# Editing a minibinder against a Mesorhizobium DNA ligase

This site on an ATP-dependent DNA ligase from an unclassified Mesorhizobium poses a mixed chemical problem. Its strands carry leucine, methionine and aromatic side chains, while its loops bring prolines, glycines and charges of both signs. A binder has to cover the greasy surface without leaving nearby polar groups cut off from both water and a partner.

Target sequence: MDIIGVLREAGKPPMVLMADKGRYMGGAFVTFKADKRQALWDRVQGKVGAPPPKGMAKQKAEWLKPGLVGRVKFLKGEETLRHASLKDFREK

The starting design is a 67-residue minibinder that meets the site with four strands and nearby loops.

Starting sequence: SNPGFIRELVIEKDGKEIFLAVLELDDKYFVYTFDGLDIKIDSFKTKNEAIKEFKKIAKENGKEIED

Modelled complex:
């Protein structure tokens, strides 16, 4: 699943914004320990600067260039992510 | 750390689904909404304040929440 954006406001739970084959699915919580979380942020930093996807300009987020993917844990059968957490990430 | 889900509700309004929740993380409390497009997370000092906001949002979207 593609990581297309990040929500990381101070004092709030950090999230990644996920799309599957171009379809926006919602957010997944970043629950990593500090070192893996920093590794994620380092990869994110190199990809920040994409424009908001069409229809998403109202969502305040750091939007990412393509190439970062993640594995999410979520409930089967839902149309959108509700209880999702990011389990791993990599560059394509 | 994973956020704990203290309360959650799915609201259907005008053909859309809104996911509404109260979250706990590191002794902090949050109200989370997702309407299929926009995610909002607001911070609260206490669980009771977060639950109050949760109930307010539910009522604004046509749901009355009982304790």
């Amino acid at each position: 699943m593609d990581i297309i954006g990040v929500l990381r406001e101070a004092g709030k739970p950090p999230m990644v914004l996920m799309a599957d084959k171009g379809r926006y699915m919602g957010g997944a919580f970043v629950t990593f320990k500090a070192d893996k979380r920093q590794a994620l942020w380092d990869r994110v930093q190199g990809k920040v600067g994409a424009p908001p996807p069409k229809g998403m300009a109202k969502q305040k987020a750091e939007w990412l260039k393509p190439g970062l993917v993640g594995r999410v844990k979520f409930l089967k059968g839902e149309e959108t992510l509700r209880h999702a957490s990011l389990k791993d990430f990599r560059e394509k | 750390s994973n956020p704990g889900f203290i309360r959650e509700l799915v609201i259907e309004k005008d053909g859309k689904e809104i996911f509404l929740a109260v979250l706990e993380l590191d002794d902090k409390y949050f109200v989370y909404t997702f309407d299929g497009l926009d995610i909002k997370i607001d911070s609260f000092k206490t669980k009771n304040e977060a639950i109050k906001e949760f109930k307010k949002i539910a009522k604004e979207n046509g749901k009355e929440i009982e304790d």

All structures and binding outcomes here are computed predictions, and none is measured. Each mutant is made from the working design, meaning the best so far, and is compared with it. Target residues are always labelled as such, and all others belong to the binder.

## P3T

Judged against the working design, P3T confers greatly diminished predicted binding. P3 sits in a loop near the binder's N-terminus and rests against target F29. With threonine there, the binder has no reliable placement on the target. One reading is that a hydroxyl is poorly suited to the aromatic surface this position covers.

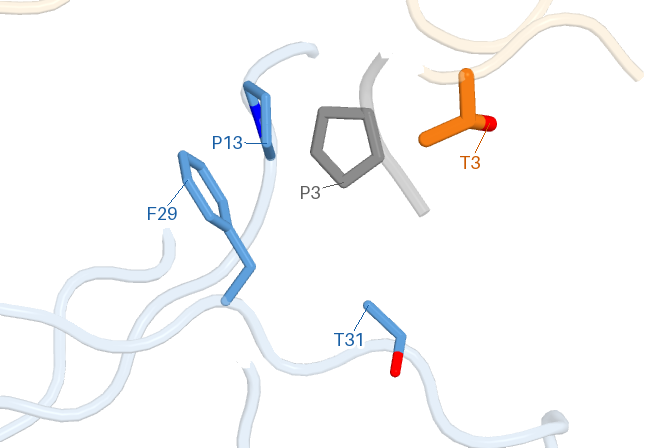
P3T laid onto the earlier pose, with the old side chain gray, the new one orange, and target P13, F29 and T31 blue. Here and below, any dashes link polar atoms that lie close in one sampled model; some don't hold up in repeat predictions, and the text doesn't count them.

## P3E+V10I+F19L+F34V

The modelled interface after P3E+V10I+F19L+F34V is plausibly far less stable. In the working design, P3 meets target F29, V10 and F19 lie against target R82, and F34 covers target Y24, G26 and T80. No convincing complex emerges for the mutant. It adds a charge beside a nonpolar patch and removes two aromatic rings, and these effects cannot be separated.

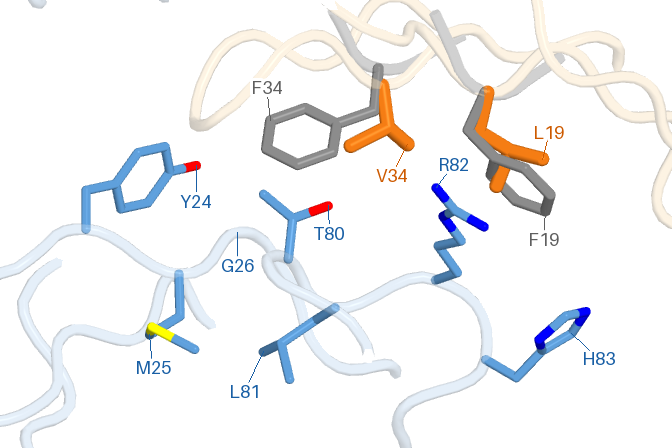
F34V and F19L laid onto the earlier pose, near target Y24, G26, T80, R82 and H83.

## I41E

With I41E on the binder, predicted affinity decreases sharply. I41, on strand 4, leans against target K12 and forms a backbone hydrogen bond with it. Glutamate could in principle pair with that lysine, yet the mutant finds no dependable binding mode. The position probably needs hydrophobic bulk more than a complementary charge.

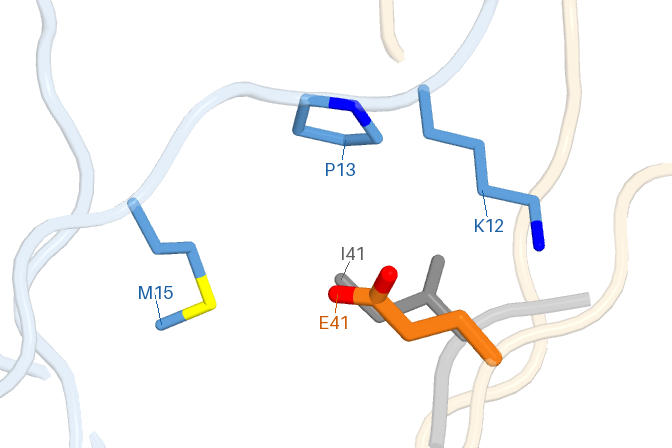
I41E laid onto the earlier pose, beside target K12, P13 and M15.

## F30Y+F34H

F30Y+F34H is likely a major setback for predicted binding. Both phenylalanines are on strand 3, with F30 against target G11, K12 and P13, and F34 against target Y24, G26 and T80. Each replacement keeps a ring but makes it more polar. The resulting complex is too uncertain to show which change does the harm.

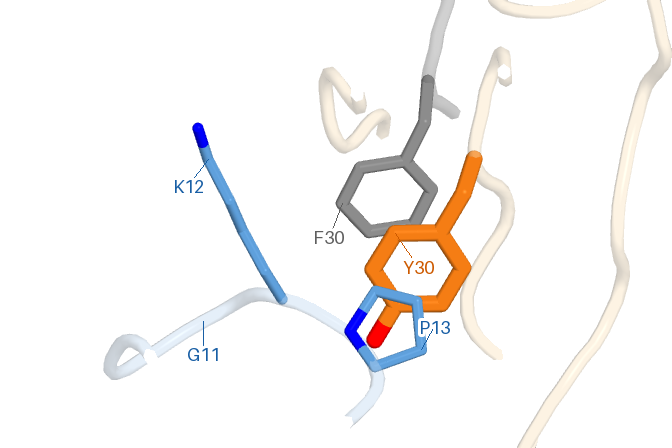
F30Y beside target G11, K12 and P13.

## S1Q+F5S+E17Y+F30W

In mutant S1Q+F5S+E17Y+F30W, computed target binding is severely diminished. S1 only grazes target T31, but F5 contacts target H83, E17 forms a salt bridge with target R82, and F30 covers the target loop at P13. The mutant drops a ring at position 5, removes an acid and enlarges residue 30. It cannot be placed with confidence, and any of these changes could contribute.

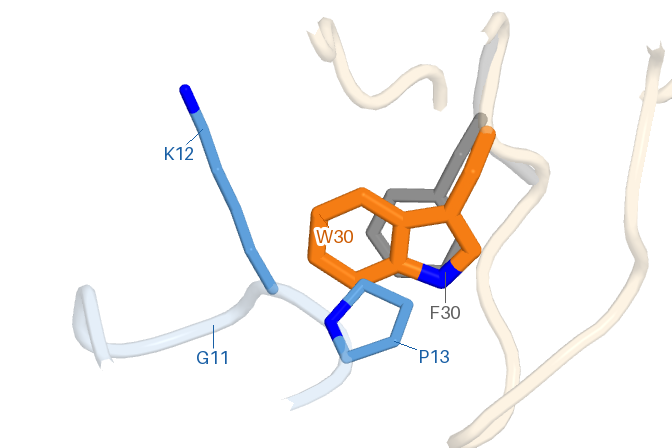
F30W laid onto the earlier pose, against target G11, K12 and P13.

## P3I+E8D

Judged against the working design, P3I+E8D confers improved predicted binding. Where proline meets only target F29, I3 also reaches target P13 and T31. On strand 1, the shorter D8 keeps the hydrogen bond to target H83 with less packing. Elsewhere, N2 stops packing against target T31, and F30 against target G11.

Broader nonpolar coverage at position 3 is a reasonable explanation and fits the P3T result, though neither edit is tested alone. Both enter the working design.

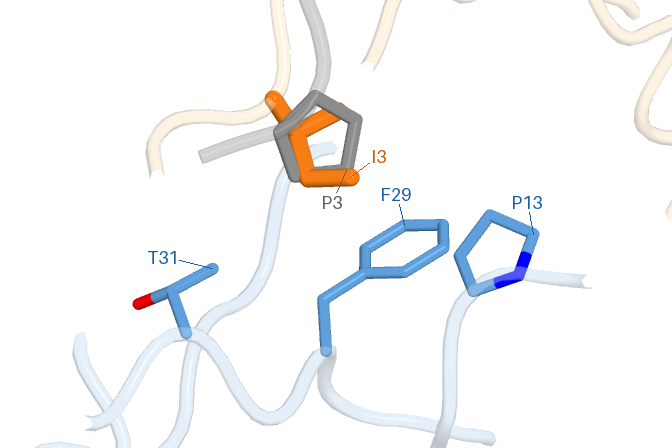
P3I among target P13, F29 and T31.

## F34V+I39G

The modelled interface after F34V+I39G is plausibly much less stable. I39, on strand 4, contacts target L7 and M15 and makes a backbone hydrogen bond to target Q59. Glycine removes that side chain and tends to loosen strands, while valine shortens the reach of position 34 toward target Y24 and T80. No trustworthy pose remains to distinguish the two effects.

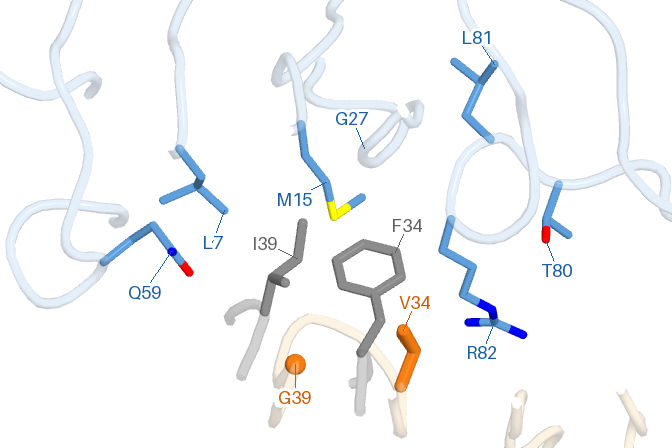
F34V and I39G with target residues including L7, M15, Q59 and T80.

## I3V+V10Y+L25Y+I41Y

With I3V+V10Y+L25Y+I41Y on the binder, predicted affinity roughly matches that of the working design. V3 keeps target P13 and F29 but loses target T31, and Y10 meets target R82 as valine does. Y25 spreads from target P13 onto target K12 and P14. Y41 retains the backbone bond to target K12, adds packing with target L7 and P13, and hydrogen bonds to the latter's backbone.

The added contacts bring no net gain, for reasons the structure leaves unclear, and these edits are not kept.

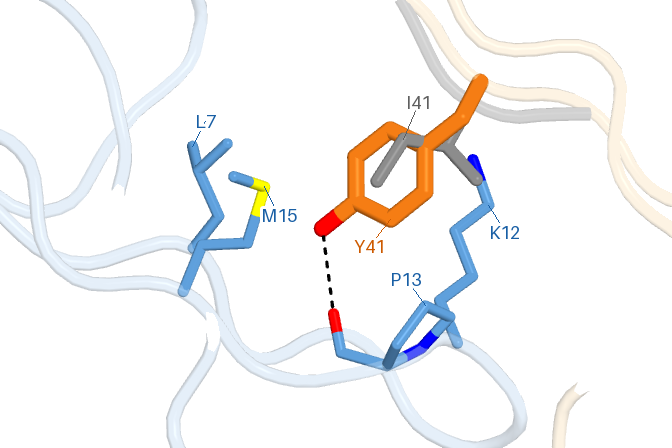
I41Y with target L7, K12, P13 and M15.

## F19L+F30M+F34V+I39Y

F19L+F30M+F34V+I39Y is likely a large setback in computed binding. Smaller or more flexible side chains replace the rings that cover target R82 and H83, target K12 and P13, and the patch around target Y24. A bulky tyrosine also replaces I39 beside target L7 and M15. The prediction settles on no clear arrangement, so the loss belongs to the set as a whole.

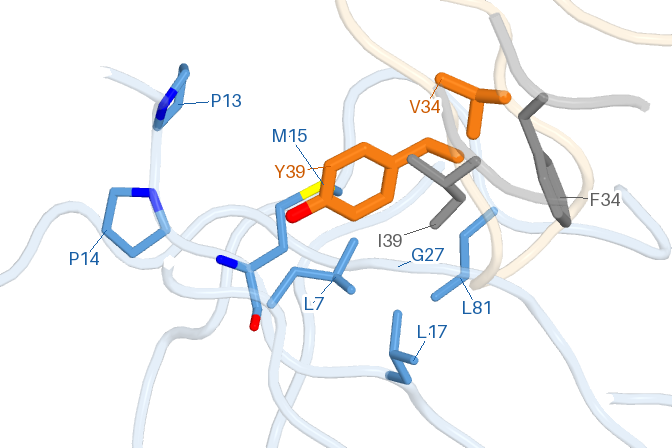
I39Y and F34V laid onto the earlier pose, near target L7, M15, L17, G27 and L81.

## L25W

In mutant L25W, predicted target binding is enhanced. Leucine at this strand 2 position reaches only target P13, whereas tryptophan lies along target G11, K12, P13 and P14. F30 also regains its contact with target G11.

The gain belongs to this single edit, probably because the broad indole offers a good surface for proline rings and loop backbone. The earlier tyrosine covers part of the same stretch, but its own effect is obscured by the accompanying edits. W25 joins the working design.

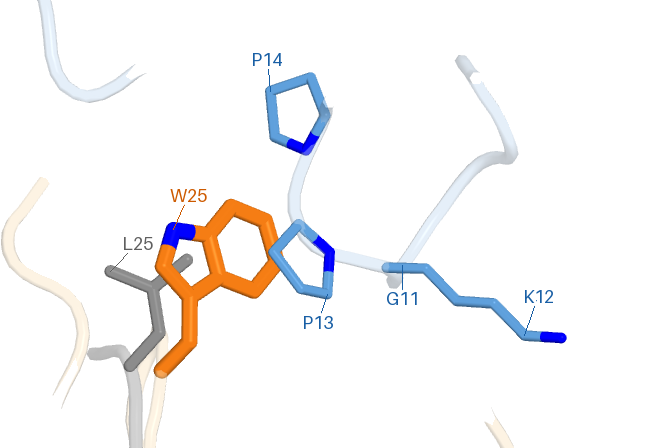
L25W beside target G11, K12, P13 and P14.

## F5L+V10S+I39V+S43A

Against the working design, F5L+V10S+I39V+S43A confers much weaker predicted binding. The edits trim F5 at target F29 and H83, V10 at target R82, and I39 at target L7 and M15, while S43 is marginal to the interface. The mutant has no credible docked structure. A cumulative loss of nonpolar surface is a possible cause.

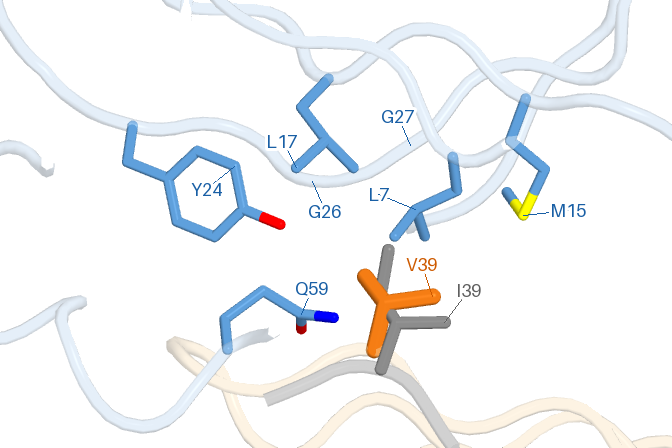
I39V with target residues including L7, M15, L17 and Q59.

## F19Y+Y32F

The modelled interface after F19Y+Y32F is plausibly about as stable as before. On strand 3, F32 holds the same contacts as tyrosine with target M15 and F29, suggesting that the hydroxyl matters little. Y19 keeps target R82 and trades target H83 for target T80. D8 gains a salt bridge to target R82 but loses packing with target H83, and I41 slips off target P13. These exchanges may cancel, and the working design stays as it is.

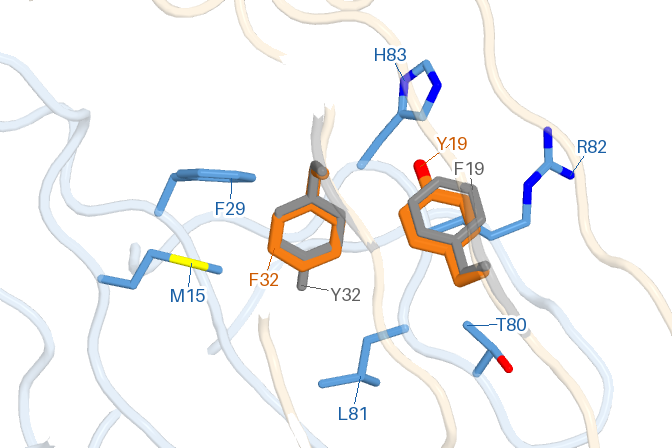
F19Y and Y32F with target M15, F29 and T80 through H83.

## L9I+F19Y+D27G+F34D

With L9I+F19Y+D27G+F34D on the binder, predicted affinity increases. Y19 stays against target R82 and now hydrogen bonds to the backbone of target H83. D34 gives up the ring's packing with target M25, G26 and T80, but keeps target Y24 and forms a hydrogen bond with it. D8 leaves target H83 for a salt bridge with target R82. I9 only brushes that arginine, and position 27 makes no lasting contact before or after.

The new polar pairings may explain the gain, although no edit is isolated and F19Y also appears in a neutral mutant. Position 34 evidently can do without a ring in this setting. All four edits are carried forward.

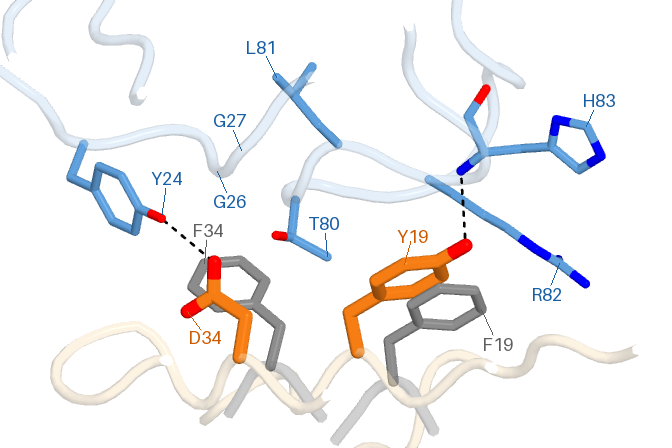
F34D and F19Y with target Y24, G26, G27 and T80 through H83.

## E17D+F30M

E17D+F30M is likely a setback for predicted binding. In the working design, E17 on strand 2 now lies along target E78, E79 and T80. It hydrogen bonds to the backbone of the last two, despite the like charge of target E78. Aspartate, one methylene shorter, hardly reaches this loop. M30 keeps target P13 but loses target G11 and K12, and W25 loses target P14. Either edit could account for the decline.

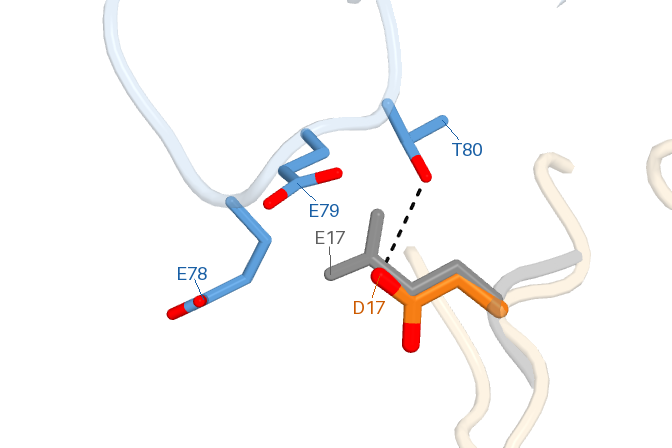
E17D beside target E78, E79 and T80.

## E17H+L23D+W25D+G36L

In mutant E17H+L23D+W25D+G36L, expected target binding is greatly diminished. Aspartates replace the strand 2 residues that cover target F29 and the target loop around P13, where burying a charge is probably costly. The mutant also replaces the glutamate bonded to target E79 and T80, and adds bulk at a loop glycine close to target Y24 and M56. It yields no well-defined complex in which to weigh these changes.

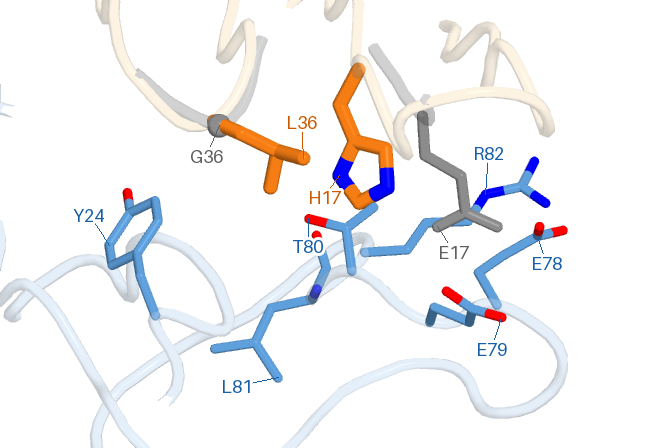
E17H and G36L laid onto the earlier pose, with target Y24 and E78 through R82.

## D8E+F30L

Judged against the working design, D8E+F30L confers strongly diminished predicted binding. E8 returns to hydrogen bonding with target H83 and gives up the salt bridge to target R82. L30, like methionine, reaches target P13 but not target G11 or K12. I3 also loses target T31, and V10 loses target E78 and T80. Contact thins at two separate target loops, which may explain the size of the drop.

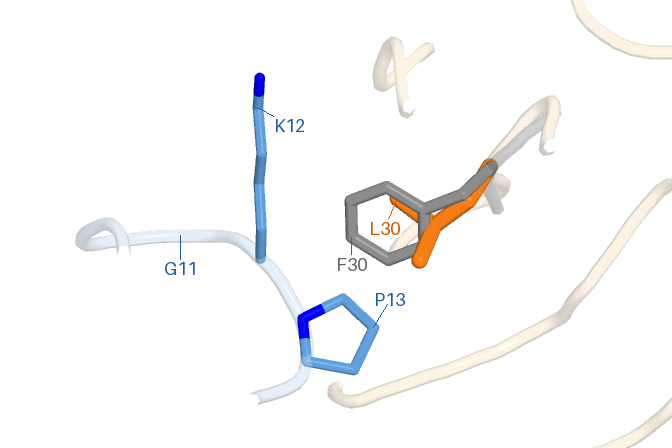
F30L beside target G11, K12 and P13.

## L23W+D38E

The computed interface after L23W+D38E is plausibly far less stable. Both residues actually gain contact: W23 adds target P13 to target F29, and loop residue E38 settles against target K58, which aspartate only skims. However, I3 loses target T31, F5 loses target F29, and E17 comes close to the like charge of target E79. The large indole may be displacing its neighbours, though the pair is not tested separately.

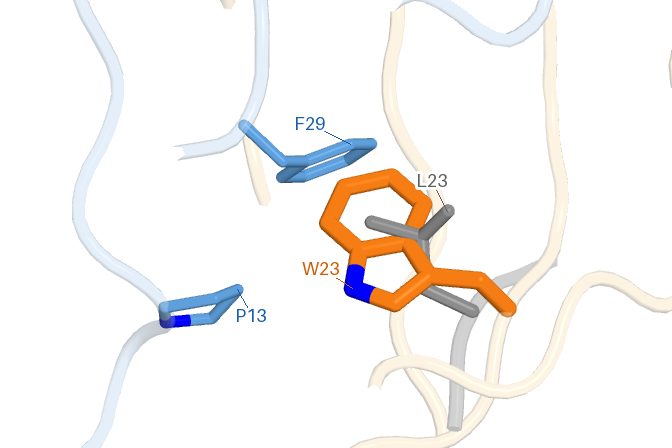
L23W beside target P13 and F29.

## K28I+D38P

With K28I+D38P on the binder, predicted affinity falls steeply. On strand 3, I28 loses the lysine's faint contact with target G11. P38 rests against target Q59, and L37 shifts from target G55 to target Y24, M56 and Q59. I39 meanwhile loses its packing with target L17 and Q59. Proline's restricted backbone may reshape the loop at the expense of strand 4, but K28I could also contribute.

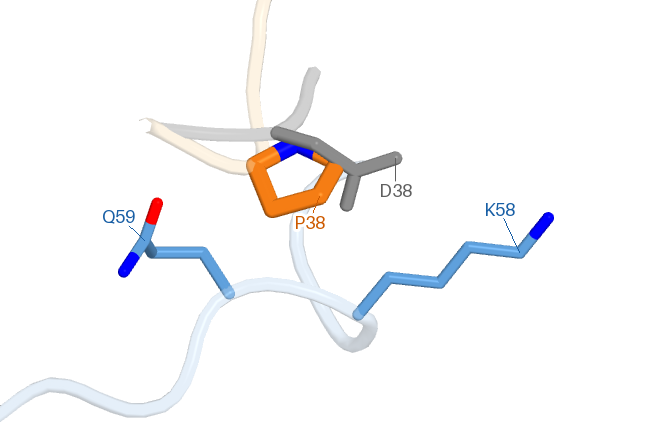
D38P beside target K58 and Q59.

## D38Q

D38Q is likely a wash for predicted binding. Glutamine lies against target K58 and Q59, both barely within reach of aspartate, while I39 again loses its packing with target L17 and Q59. Position 38 therefore seems not to need a negative charge, and those I39 losses alone are unlikely to explain the previous mutant. The edit is not kept.

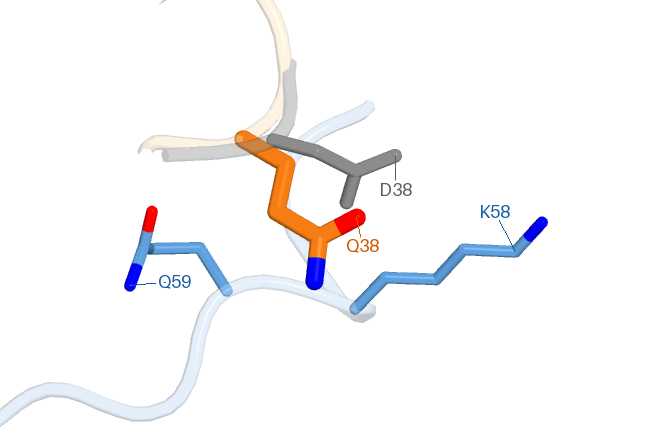
D38Q beside target K58 and Q59.

## The final design

The best design overall carries P3I+E8D+L9I+F19Y+L25W+D27G+F34D. It is predicted to bind far better than the starting design, and its interface is modelled with confidence.

Final sequence: SNIGFIRDIVIEKDGKEIYLAVLEWDGKYFVYTDDGLDIKIDSFKTKNEAIKEFKKIAKENGKEIED

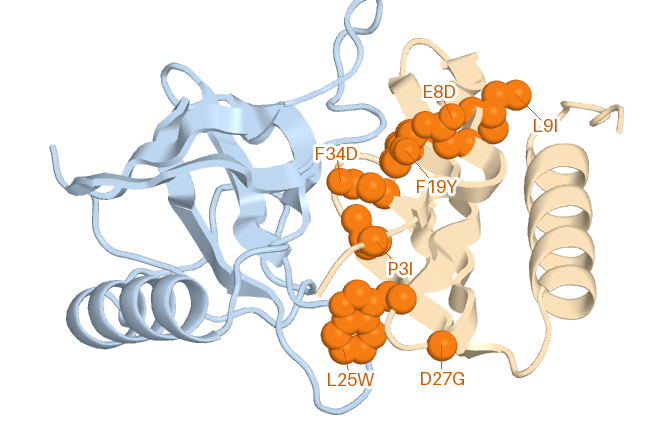
The whole final complex, with the target pale blue, the binder pale orange, and side chains that differ from the start as orange spheres.

## What this target wants from a binder

The predictions favor broad nonpolar cover over target F29 and the target loop from G11 to P14. Tryptophan at binder position 25 has the clearest support, as the only gain traced to a single edit. Position 3 suits a nonpolar residue such as isoleucine. Phenylalanine is the safest choice at position 30, since every mutant replacing it fares worse, although always with other edits present. F5, L23 and an aromatic ring at position 32 complete the cover of target F29. On strand 4, I39 and I41 combine hydrophobic packing with backbone hydrogen bonds to target Q59 and K12.

Beyond this patch, the predictions favor polar groups with the right reach: D8 for target R82, E17 for the backbone of target E79 and T80, Y19 for the backbone of target H83, and D34 for target Y24. The evidence for these comes from combined edits.

The clearest things to avoid are threonine at position 3 and glutamate at position 41, each very damaging to predicted binding by itself. With less certainty, the predictions also disfavor acids at positions 23 and 25, tryptophan at 23, proline at 38, and trimming several hydrophobic side chains at once. Extra contact alone is a poor guide, because a side chain can touch more of the target while its neighbours lose their hold.